# Fitting a nanobody to a DUF551 protein from Morganella

An acidic surface with greasy patches poses an awkward problem: a binder has to cover the hydrophobic side chains while leaving nearby carboxylates with water or a hydrogen-bond partner. This site, on a DUF551 domain-containing protein from Morganella, mixes loops bearing aspartate and glutamate with aromatic and aliphatic residues from helices and strands.

The target sequence: MQNRISHIEPQRDEYGFWSHPEIPAMEAPDEVKAWLNENNLEYGRTNLEDDLNSDDPAWVAYFENGNPDCSLWQPTPPAGDGWIMAWITDTDDGPACVWVRYKD

The starting nanobody: QVQLQESGGGLVQAGGSLRLSCAASGTIVSLSTSGWYRQAPGKEREFVATIYRLGGTEYADSVKGRFTISRDNAKNTVYLQMNSLKPEDTAVYYCAVMDADPLPAYYWGQGTQVTVSS

Computed backbone of the complex, before any changes:
């Protein structure tokens, strides 16, 4: 059983990516969905591409210039209270931030 | 079906070198974050190195300056060059590829043993 996930200020690496240290590395999407259910968590996702205007320096650096560094991007949390940042990760659609929240 | 096959492990004297390979199928490593992790007996699996989709690399402090991650997109293969090996590097080394759609999850290889004798 997982202890409750703490809100932690992200310690982003030199490219701006981060994984919450209390969240285990998990295999395949099915294991992650099972983990969310076991811990009574829901998730939200913010993609850099949609979160910023296409003239924003962070958007231009990643999508136009091919710069892997997304450190200037400050992901917008989903609507509502209680969101905990879980991952800032690199995807084939660009950088994404995944948030989790207890359903209670 | 994603499959990752590690090779290149073995027994080596301290101070020596090994190059690990991870041949991938069912995924394209140039479109994913890839990495290497290791697990010593009685210890938790720990991060070693990652290479991001656009080519940035990160390393655990314990291997920085000695290990280099790279990939060959034409061969769909990720590499770990390990130099100046120490007995503390003894572990099973796992290749990992992250699938982050919709949630971050890792596909893992079967592992390759690296043993560094003093």
């Amino acid at each position: 059983m997982q202890n409750r996930i703490s809100h932690i200020e992200p310690q982003r690496d030199e490219y701006g990516f981060w994984s919450h240290p209390e969240i285990p590395a998990m295999e395949a999407p099915d294991e992650v969905k099972a983990w969310l259910n076991e811990n009574n968590l829901e998730y939200g996702r913010t993609n850099l591409e949609d979160d910023l205007n296409s003239d924003d320096p962070a958007w231009v650096a990643y999508f136009e210039n091919g710069n892997p560094d997304c450190s200037l991007w400050q992901p917008t949390p989903p609507a509502g209270d209680g969101w905990i940042m879980a991952w800032i990760t690199d995807t084939d659609d660009g950088p994404a931030c995944v948030w989790v929240r207890y359903k209670d | 079906q994603v499959q990752l096959q590690e090779s290149g492990g073995g027994l080596v004297q301290a101070g020596g070198s090994l190059r690990l390979s991870c041949a991938a199928s069912g995924t394209i490593v140039s479109l994913s974050t890839s990495g290497w992790y290791r697990q010593a007996p009685g210890k938790e699996r720990e991060f070693v190195a990652t290479i991001y989709r656009l080519g940035g690399t990160e390393y655990a402090d314990s291997v920085k300056g000695r290990f280099t991650i790279s990939r060959d997109n034409a061969k769909n293969t990720v590499y770990l060059q390990m130099n100046s090996l120490k007995p503390e590097d003894t572990a099973v080394y796992y290749c990992a590829v992250m699938d982050a759609d919709p949630l971050p999850a890792y596909y893992w290889g079967q592992g390759t043993q690296v043993t560094v004798s003093s």

Residues are numbered sequentially along each chain, without an antibody numbering scheme. Nothing here is measured in a lab: structures and outcomes alike are computed. Each trial is compared with the parent sequence, the best design up to that point.

## Trial 1: Y52F and A105G

The binder's Tyr52, in CDR2, hydrogen-bonds to target Asp13 and packs against Tyr15 and Phe17. Its Ala105, in CDR3, rests on target Ala28 and Pro29. Evaluated together for predicted binding, Y52F and A105G come out strongly unfavorable.

The variant has no reliable pose. One substitution removes a hydrogen-bonding hydroxyl and the other a packing methyl group, and either could be responsible.

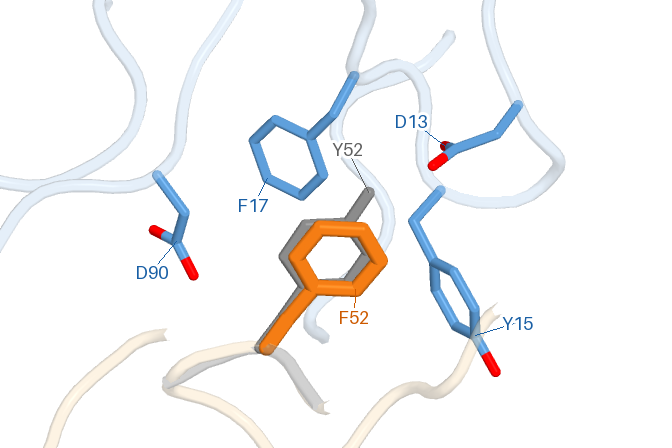
Y52F overlaid on the parent's pose near Asp13, Tyr15 and Phe17, with the old side chain gray, the new one orange and target residues blue. These views use one predicted model apiece and draw its polar contacts as dashes; the text goes by what most predictions agree on, which may be fewer bonds.

## Trial 2: D99T and P104L

In the binder's CDR3, Asp99 has no lasting contact with the target, while Pro104 sits against target Trp87 and Val98. D99T with P104L is predicted to weaken binding sharply.

No convincing complex emerges. Leucine is hydrophobic too, but may lack the compact shape and backbone restraint of proline. An effect of D99T on the loop is also possible.

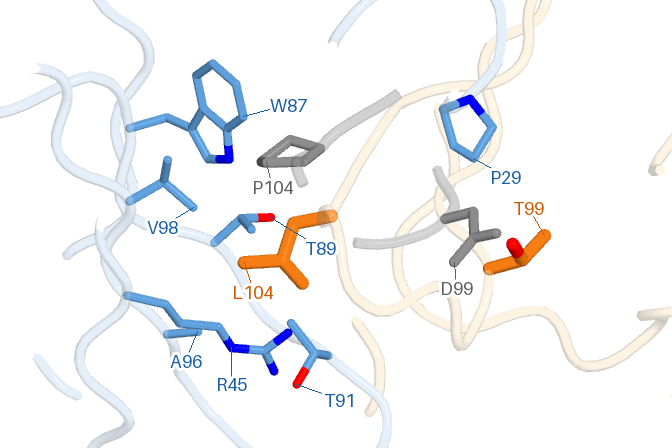
P104L and D99T, with target residues including Trp87, Thr89 and Val98.

## Trial 3: R53W and L54Y

The binder's Arg53 hydrogen-bonds to target Tyr62, bonds through its backbone to Asp90, and lies against Asp92. Its neighbor Leu54 packs on target Tyr62, Gly66 and Pro68. Introduced together, R53W and L54Y are a major setback for predicted binding.

The binder's placement becomes uncertain. Two bulky rings may crowd this part of CDR2, and losing arginine removes a positive charge beside the target's aspartates.

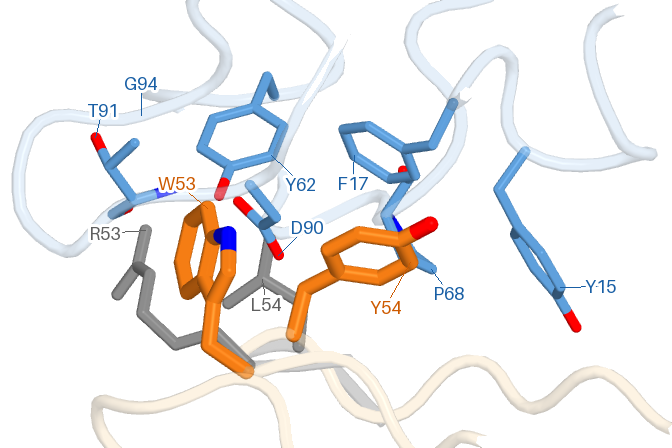
R53W and L54Y overlaid on the parent's pose near target Tyr62, Pro68 and Asp90.

## Trial 4: Y52D and T57G

Y52D replaces the binder ring that meets target Asp13, Tyr15 and Phe17, and T57G removes a side chain that only grazes target Glu14 and Tyr15. In this variant, predicted recognition of the target is far poorer than in the parent sequence.

There is no dependable pose to inspect. Aspartate plausibly gives up aromatic packing and repels target Asp13, though the glycine may also loosen CDR2.

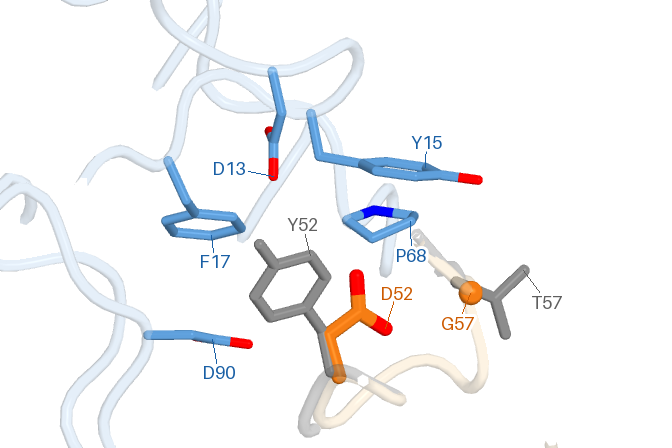
Y52D and T57G overlaid on the parent's pose near target Asp13, Tyr15 and Phe17.

## Trial 5: P104N

This time the binder's Pro104, which lies on target Trp87 and Val98, changes alone. With P104N present, the binder's hold is expected to loosen greatly.

The complex has no settled geometry. Since both leucine and asparagine appear in poorer variants, the likely requirement is proline's rigid, nonpolar ring.

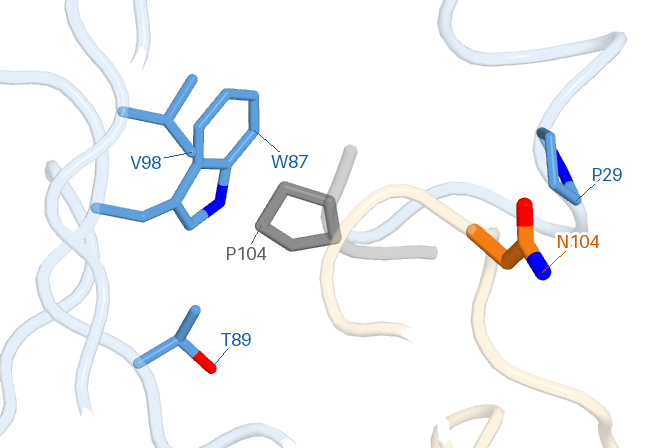
P104N overlaid on the parent's pose beside target Trp87 and Val98.

## Trial 6: Y52R

Y52R puts a positive charge in place of the binder tyrosine that bonds to target Asp13 and packs on Tyr15 and Phe17. With it, the modelled complex seems more loosely bound.

No trustworthy pose shows a salt bridge to target Asp13. Complementary charge apparently cannot replace the fit of a tyrosine among these aromatic neighbors.

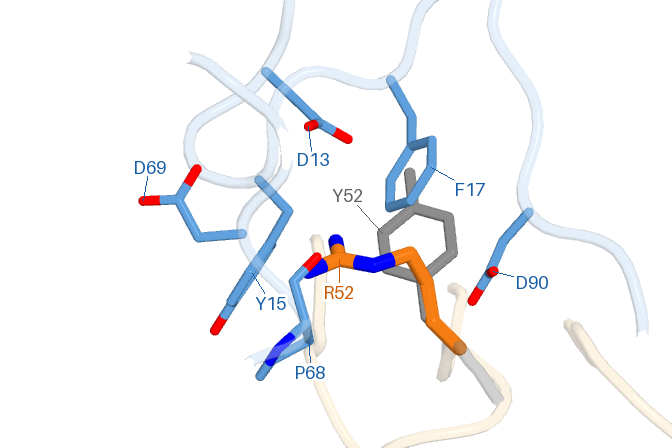
Y52R overlaid on the parent's pose near target Asp13, Tyr15, Phe17 and Asp90.

## Trial 7: Y52E

Y52E places a negative charge at the same binder position, facing target Asp13, Tyr15 and Phe17. The call on predicted binding is strongly unfavorable.

Again the pose is unresolved. Glutamate fares worse than arginine, which would fit a shared cost of losing tyrosine plus repulsion from target Asp13. The parent sequence remains the starting design.

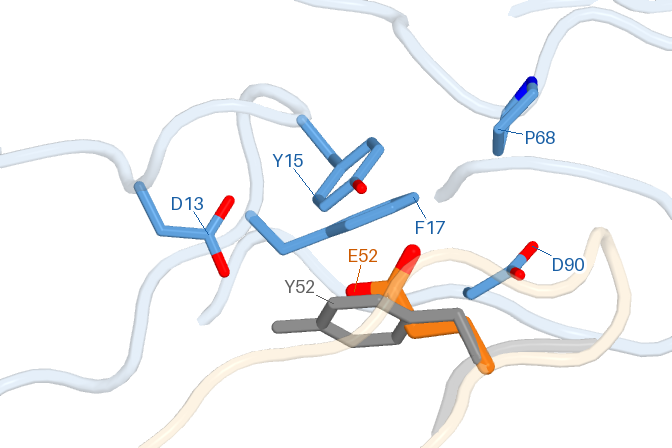
Y52E overlaid on the parent's pose near target Asp13, Tyr15, Phe17 and Asp90.

## Trial 8: L54K and T57I

The binder's Leu54 nestles against target Tyr62, Gly66 and Pro68, while its Thr57 skims Glu14 and Tyr15. L54K with T57I markedly weakens predicted binding.

The variant finds no clear docking position. Lysine may suit leucine's largely nonpolar niche poorly, but the isoleucine could contribute too.

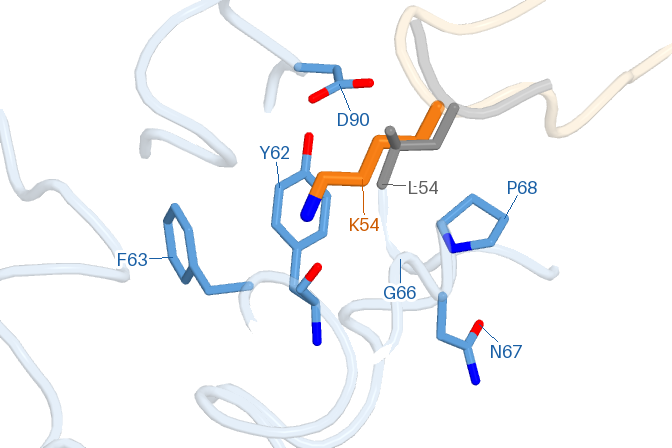
L54K overlaid on the parent's pose near target Tyr62, Gly66 and Pro68.

## Trial 9: T33Y and M98V

The binder's Thr33, in CDR1, just reaches target Asp90, and its Met98, in CDR3, packs on target Thr89. Introduced into this binder, T33Y and M98V are a predicted improvement, and both join the parent sequence.

The new Tyr33 packs on target Asp90, while the binder's Val98 makes no steady contact. Elsewhere, binder Leu103 gains target Leu36, Ala100 loses its packing on target Thr91, and Tyr107 eases off target Ala28. The larger ring may fill a gap, or the smaller valine may let CDR3 resettle; the trial cannot separate the two.

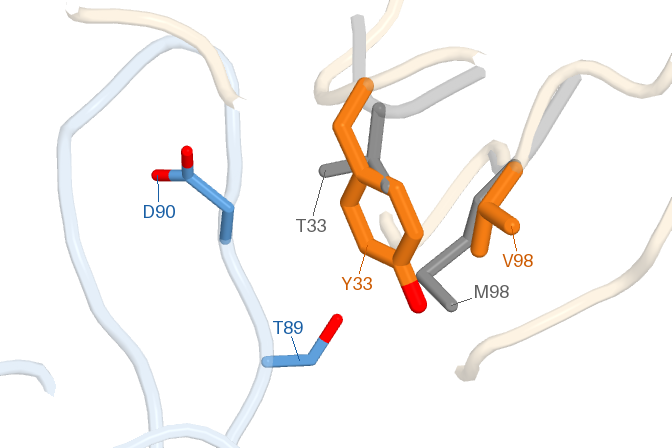
T33Y and M98V beside target Thr89 and Asp90.

## Trial 10: A105G and Y107H

In the binder's CDR3, Ala105 packs on target Ala28 and Pro29, which Tyr107 only brushes. In the A105G and Y107H variant, predicted recognition is about equal to that of the parent sequence, and neither substitution is kept.

Gly105 makes only glancing contact with target Met26, Ala28 and Val32, whereas His107 packs on Ala28. Contact gained at one position may offset contact lost at the other.

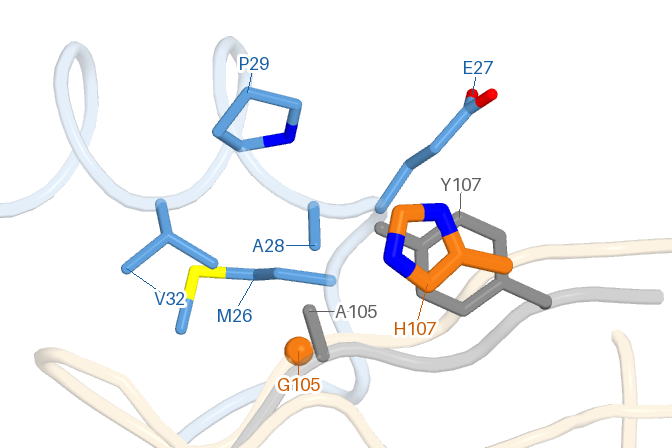
A105G and Y107H near target Met26, Ala28, Pro29 and Val32.

## Trial 11: A105G

Now A105G comes alone, removing the binder methyl group that touches target Ala28 and Pro29. The binder's predicted hold loosens drastically.

No reliable pose remains. Glycine probably costs both packing and loop stiffness, and the contrast with the previous trial suggests that His107 compensates. A105G could also account for the first trial's result, which leaves the effect of Y52F unknown.

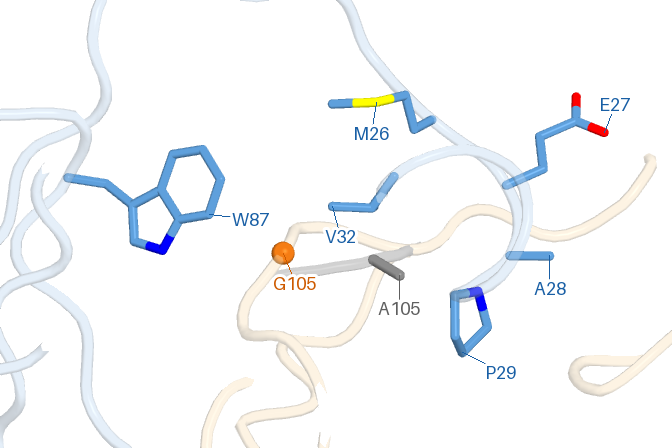
A105G near target Ala28, Pro29 and Val32.

## Trial 12: P102Q and A105L

The binder's Pro102 packs on target Tyr43 and makes a backbone hydrogen bond to Arg45, while its Ala105 lies on target Ala28 and Pro29. With P102Q and A105L, the computed complex seems less tightly bound.

Gln102 keeps the Tyr43 contact but loses the hydrogen bond. Leu105 adds target Val32 to alanine's partners, while binder Pro104 loses contact with target Thr89. Either the extra bulk or the missing proline might shift CDR3.

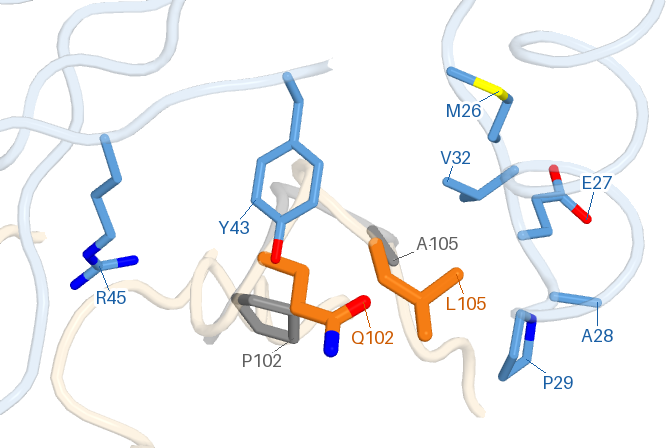
A105L and P102Q near target Ala28, Pro29, Val32, Tyr43 and Arg45.

## Trial 13: T57F

In the current parent sequence, the backbone of binder Thr57 hydrogen-bonds to target Tyr15. Evaluated for its predicted effect on binding, T57F is unfavorable.

Phe57 hardly meets Tyr15, and the bond disappears. Binder Glu58 loses its packing on Tyr15 and its hydrogen bond to the backbone of target Glu14, and binder Pro104 slips off target Thr89. Threonine probably helps hold this stretch of backbone in position.

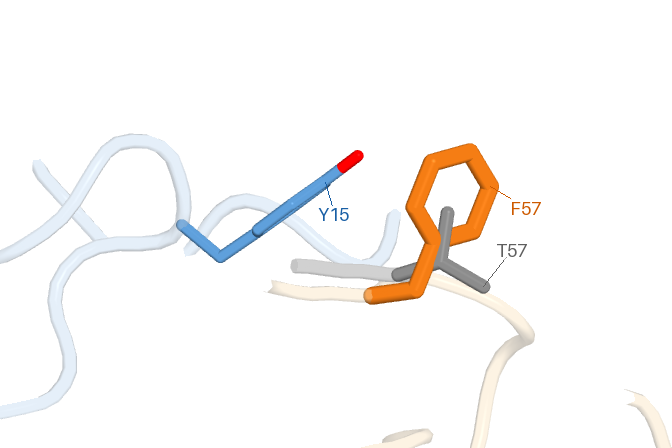
T57F beside target Tyr15.

## Trial 14: S32G and T57S

The binder's Ser32, in CDR1, lightly touches target Asp90, Thr91 and Asp92, and its Thr57 makes the backbone bond to target Tyr15. S32G with T57S is predicted to weaken binding severely.

The binder's position is left uncertain. Both substitutions trim a side chain and could make their loops more mobile, so neither can be singled out.

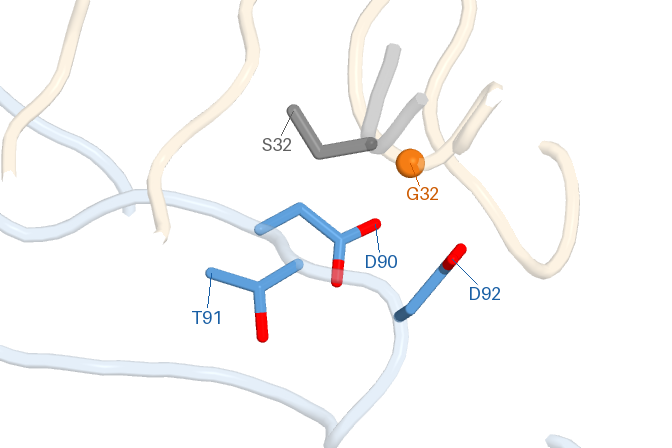
S32G near target Asp90, Thr91 and Asp92.

## Trial 15: A100G and A105T

The binder's Ala100 makes a backbone hydrogen bond to target Arg45, and its Ala105 packs on target Ala28 and Pro29. Together, A100G and A105T are a large setback for predicted binding.

No pose is dependable enough to explain why. Glycine might relax the backbone facing Arg45, or branched, polar threonine might fit alanine's spot badly.

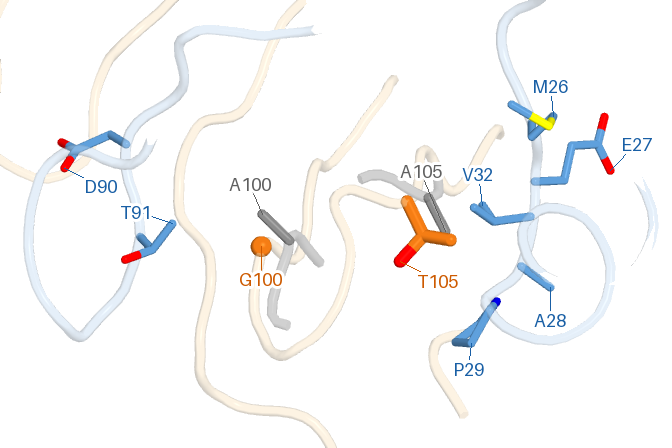
A105T and A100G, with target residues including Ala28, Pro29, Asp90 and Thr91.

## Trial 16: E58L

The binder's Glu58, in CDR2, packs on target Asp13, Glu14 and Tyr15 and hydrogen-bonds to the Glu14 backbone, with its charge close to both acidic side chains. In the E58L variant, predicted recognition is greatly improved, and the substitution enters the parent sequence.

Leu58 packs on the same target residues without the hydrogen bond. Relief from like-charge repulsion probably outweighs that loss, while the hydrocarbon side chain preserves the packing.

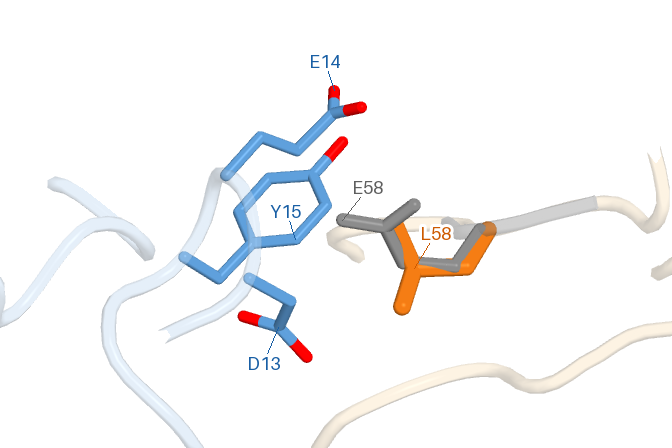
E58L beside target Asp13, Glu14 and Tyr15.

## Trial 17: V29S

The binder's Val29, in CDR1, has no consistent contact with the target. Provided V29S is present, the binder's hold is expected to tighten, and the substitution is carried forward.

Ser29 makes no steady contact either. The gains appear in CDR3, where binder Leu103 picks up target Trp35 and Trp87, and Ala105 reaches target Met26. An indirect adjustment of the loops is plausible, but the contacts do not reveal how it happens.

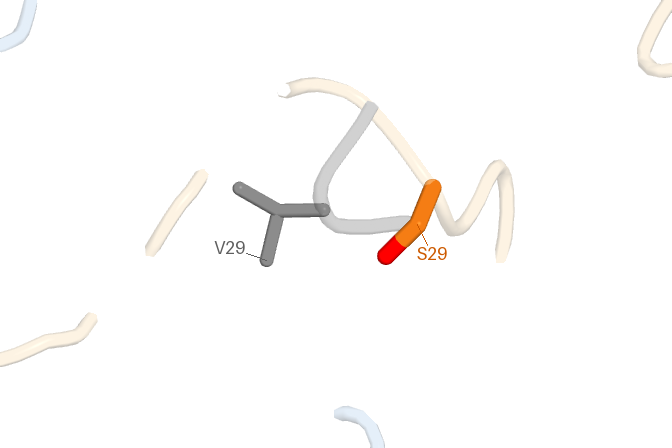
V29S, with no target residue close enough to be drawn.

## Trial 18: P102N

The binder's Pro102 now simply packs on target Tyr43. With P102N, the modelled complex seems more loosely bound, so proline stays.

Asn102 makes a backbone hydrogen bond to target Arg45 but gives up Tyr43. Binder Ala100 gains target Thr89, and Ala105 trades target Met26 for Pro29. Meanwhile, binder Leu103 loses target Trp35 and Trp87, and binder Asp101 approaches the like-charged target Asp92. As with glutamine here, removing proline may let CDR3 drift into a poorer fit.

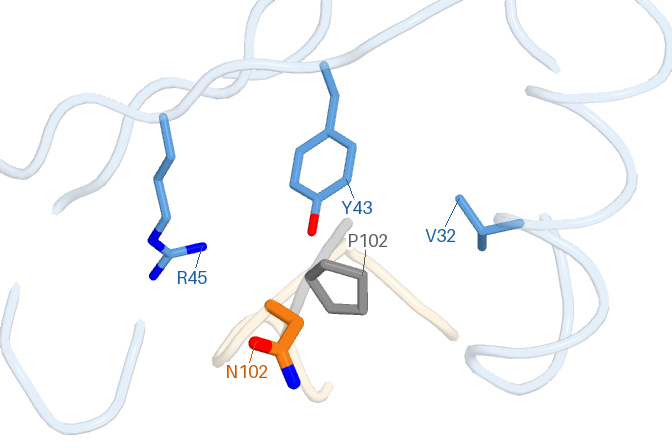
P102N near target Val32, Tyr43 and Arg45.

## The final design

The best design comes from trial 17 and carries V29S, T33Y, E58L and M98V. It has a confidently modelled interface and is predicted to bind far better than the starting nanobody.

Its sequence: QVQLQESGGGLVQAGGSLRLSCAASGTISSLSYSGWYRQAPGKEREFVATIYRLGGTLYADSVKGRFTISRDNAKNTVYLQMNSLKPEDTAVYYCAVVDADPLPAYYWGQGTQVTVSS

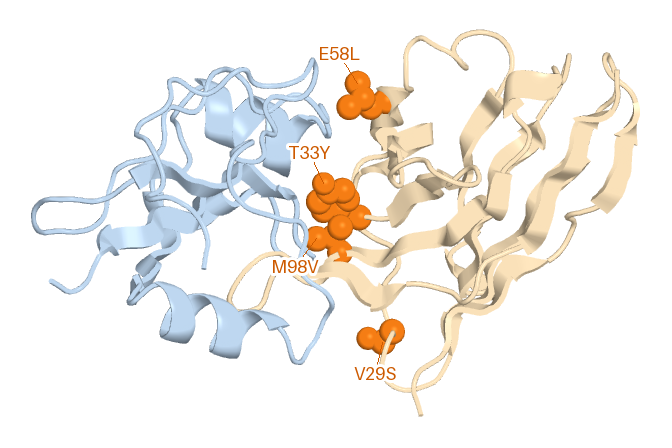
The final complex, with the target pale blue, the binder pale orange and side chains that differ from the start as orange spheres.

## What this target wants from a binder

In CDR2, the predictions favor tyrosine at 52, bonding to target Asp13 and packing on Tyr15, Phe17 and Asp90, and uncharged leucine at 58 beside target Asp13 and Glu14. Thr57 supports a backbone bond to target Tyr15. Arg53 and Leu54 hold the region around target Tyr62, though they are only ever changed in paired substitutions.

In CDR1, the final model has Ser30 and Ser32 hydrogen-bonding to target Asp92, and Tyr33 covering target Asp90. The benefit of Tyr33 cannot be separated from that of M98V, and serine at 29 appears to help indirectly.

In CDR3, the predictions favor a stiff, hydrophobic segment. Prolines at 102 and 104 flank Leu103, which packs among target Val32, Trp35, Leu36, Tyr43, Trp87 and Val98. A small alanine suits 105, and the backbone of binder Tyr106 pairs with that of target Met26 and Ala28.

The predictions argue against acidic side chains facing target Asp13 and Glu14, charge of either sign at 52, a bulky ring at 57, replacing the proline at 102 or 104, and glycine alone at 105.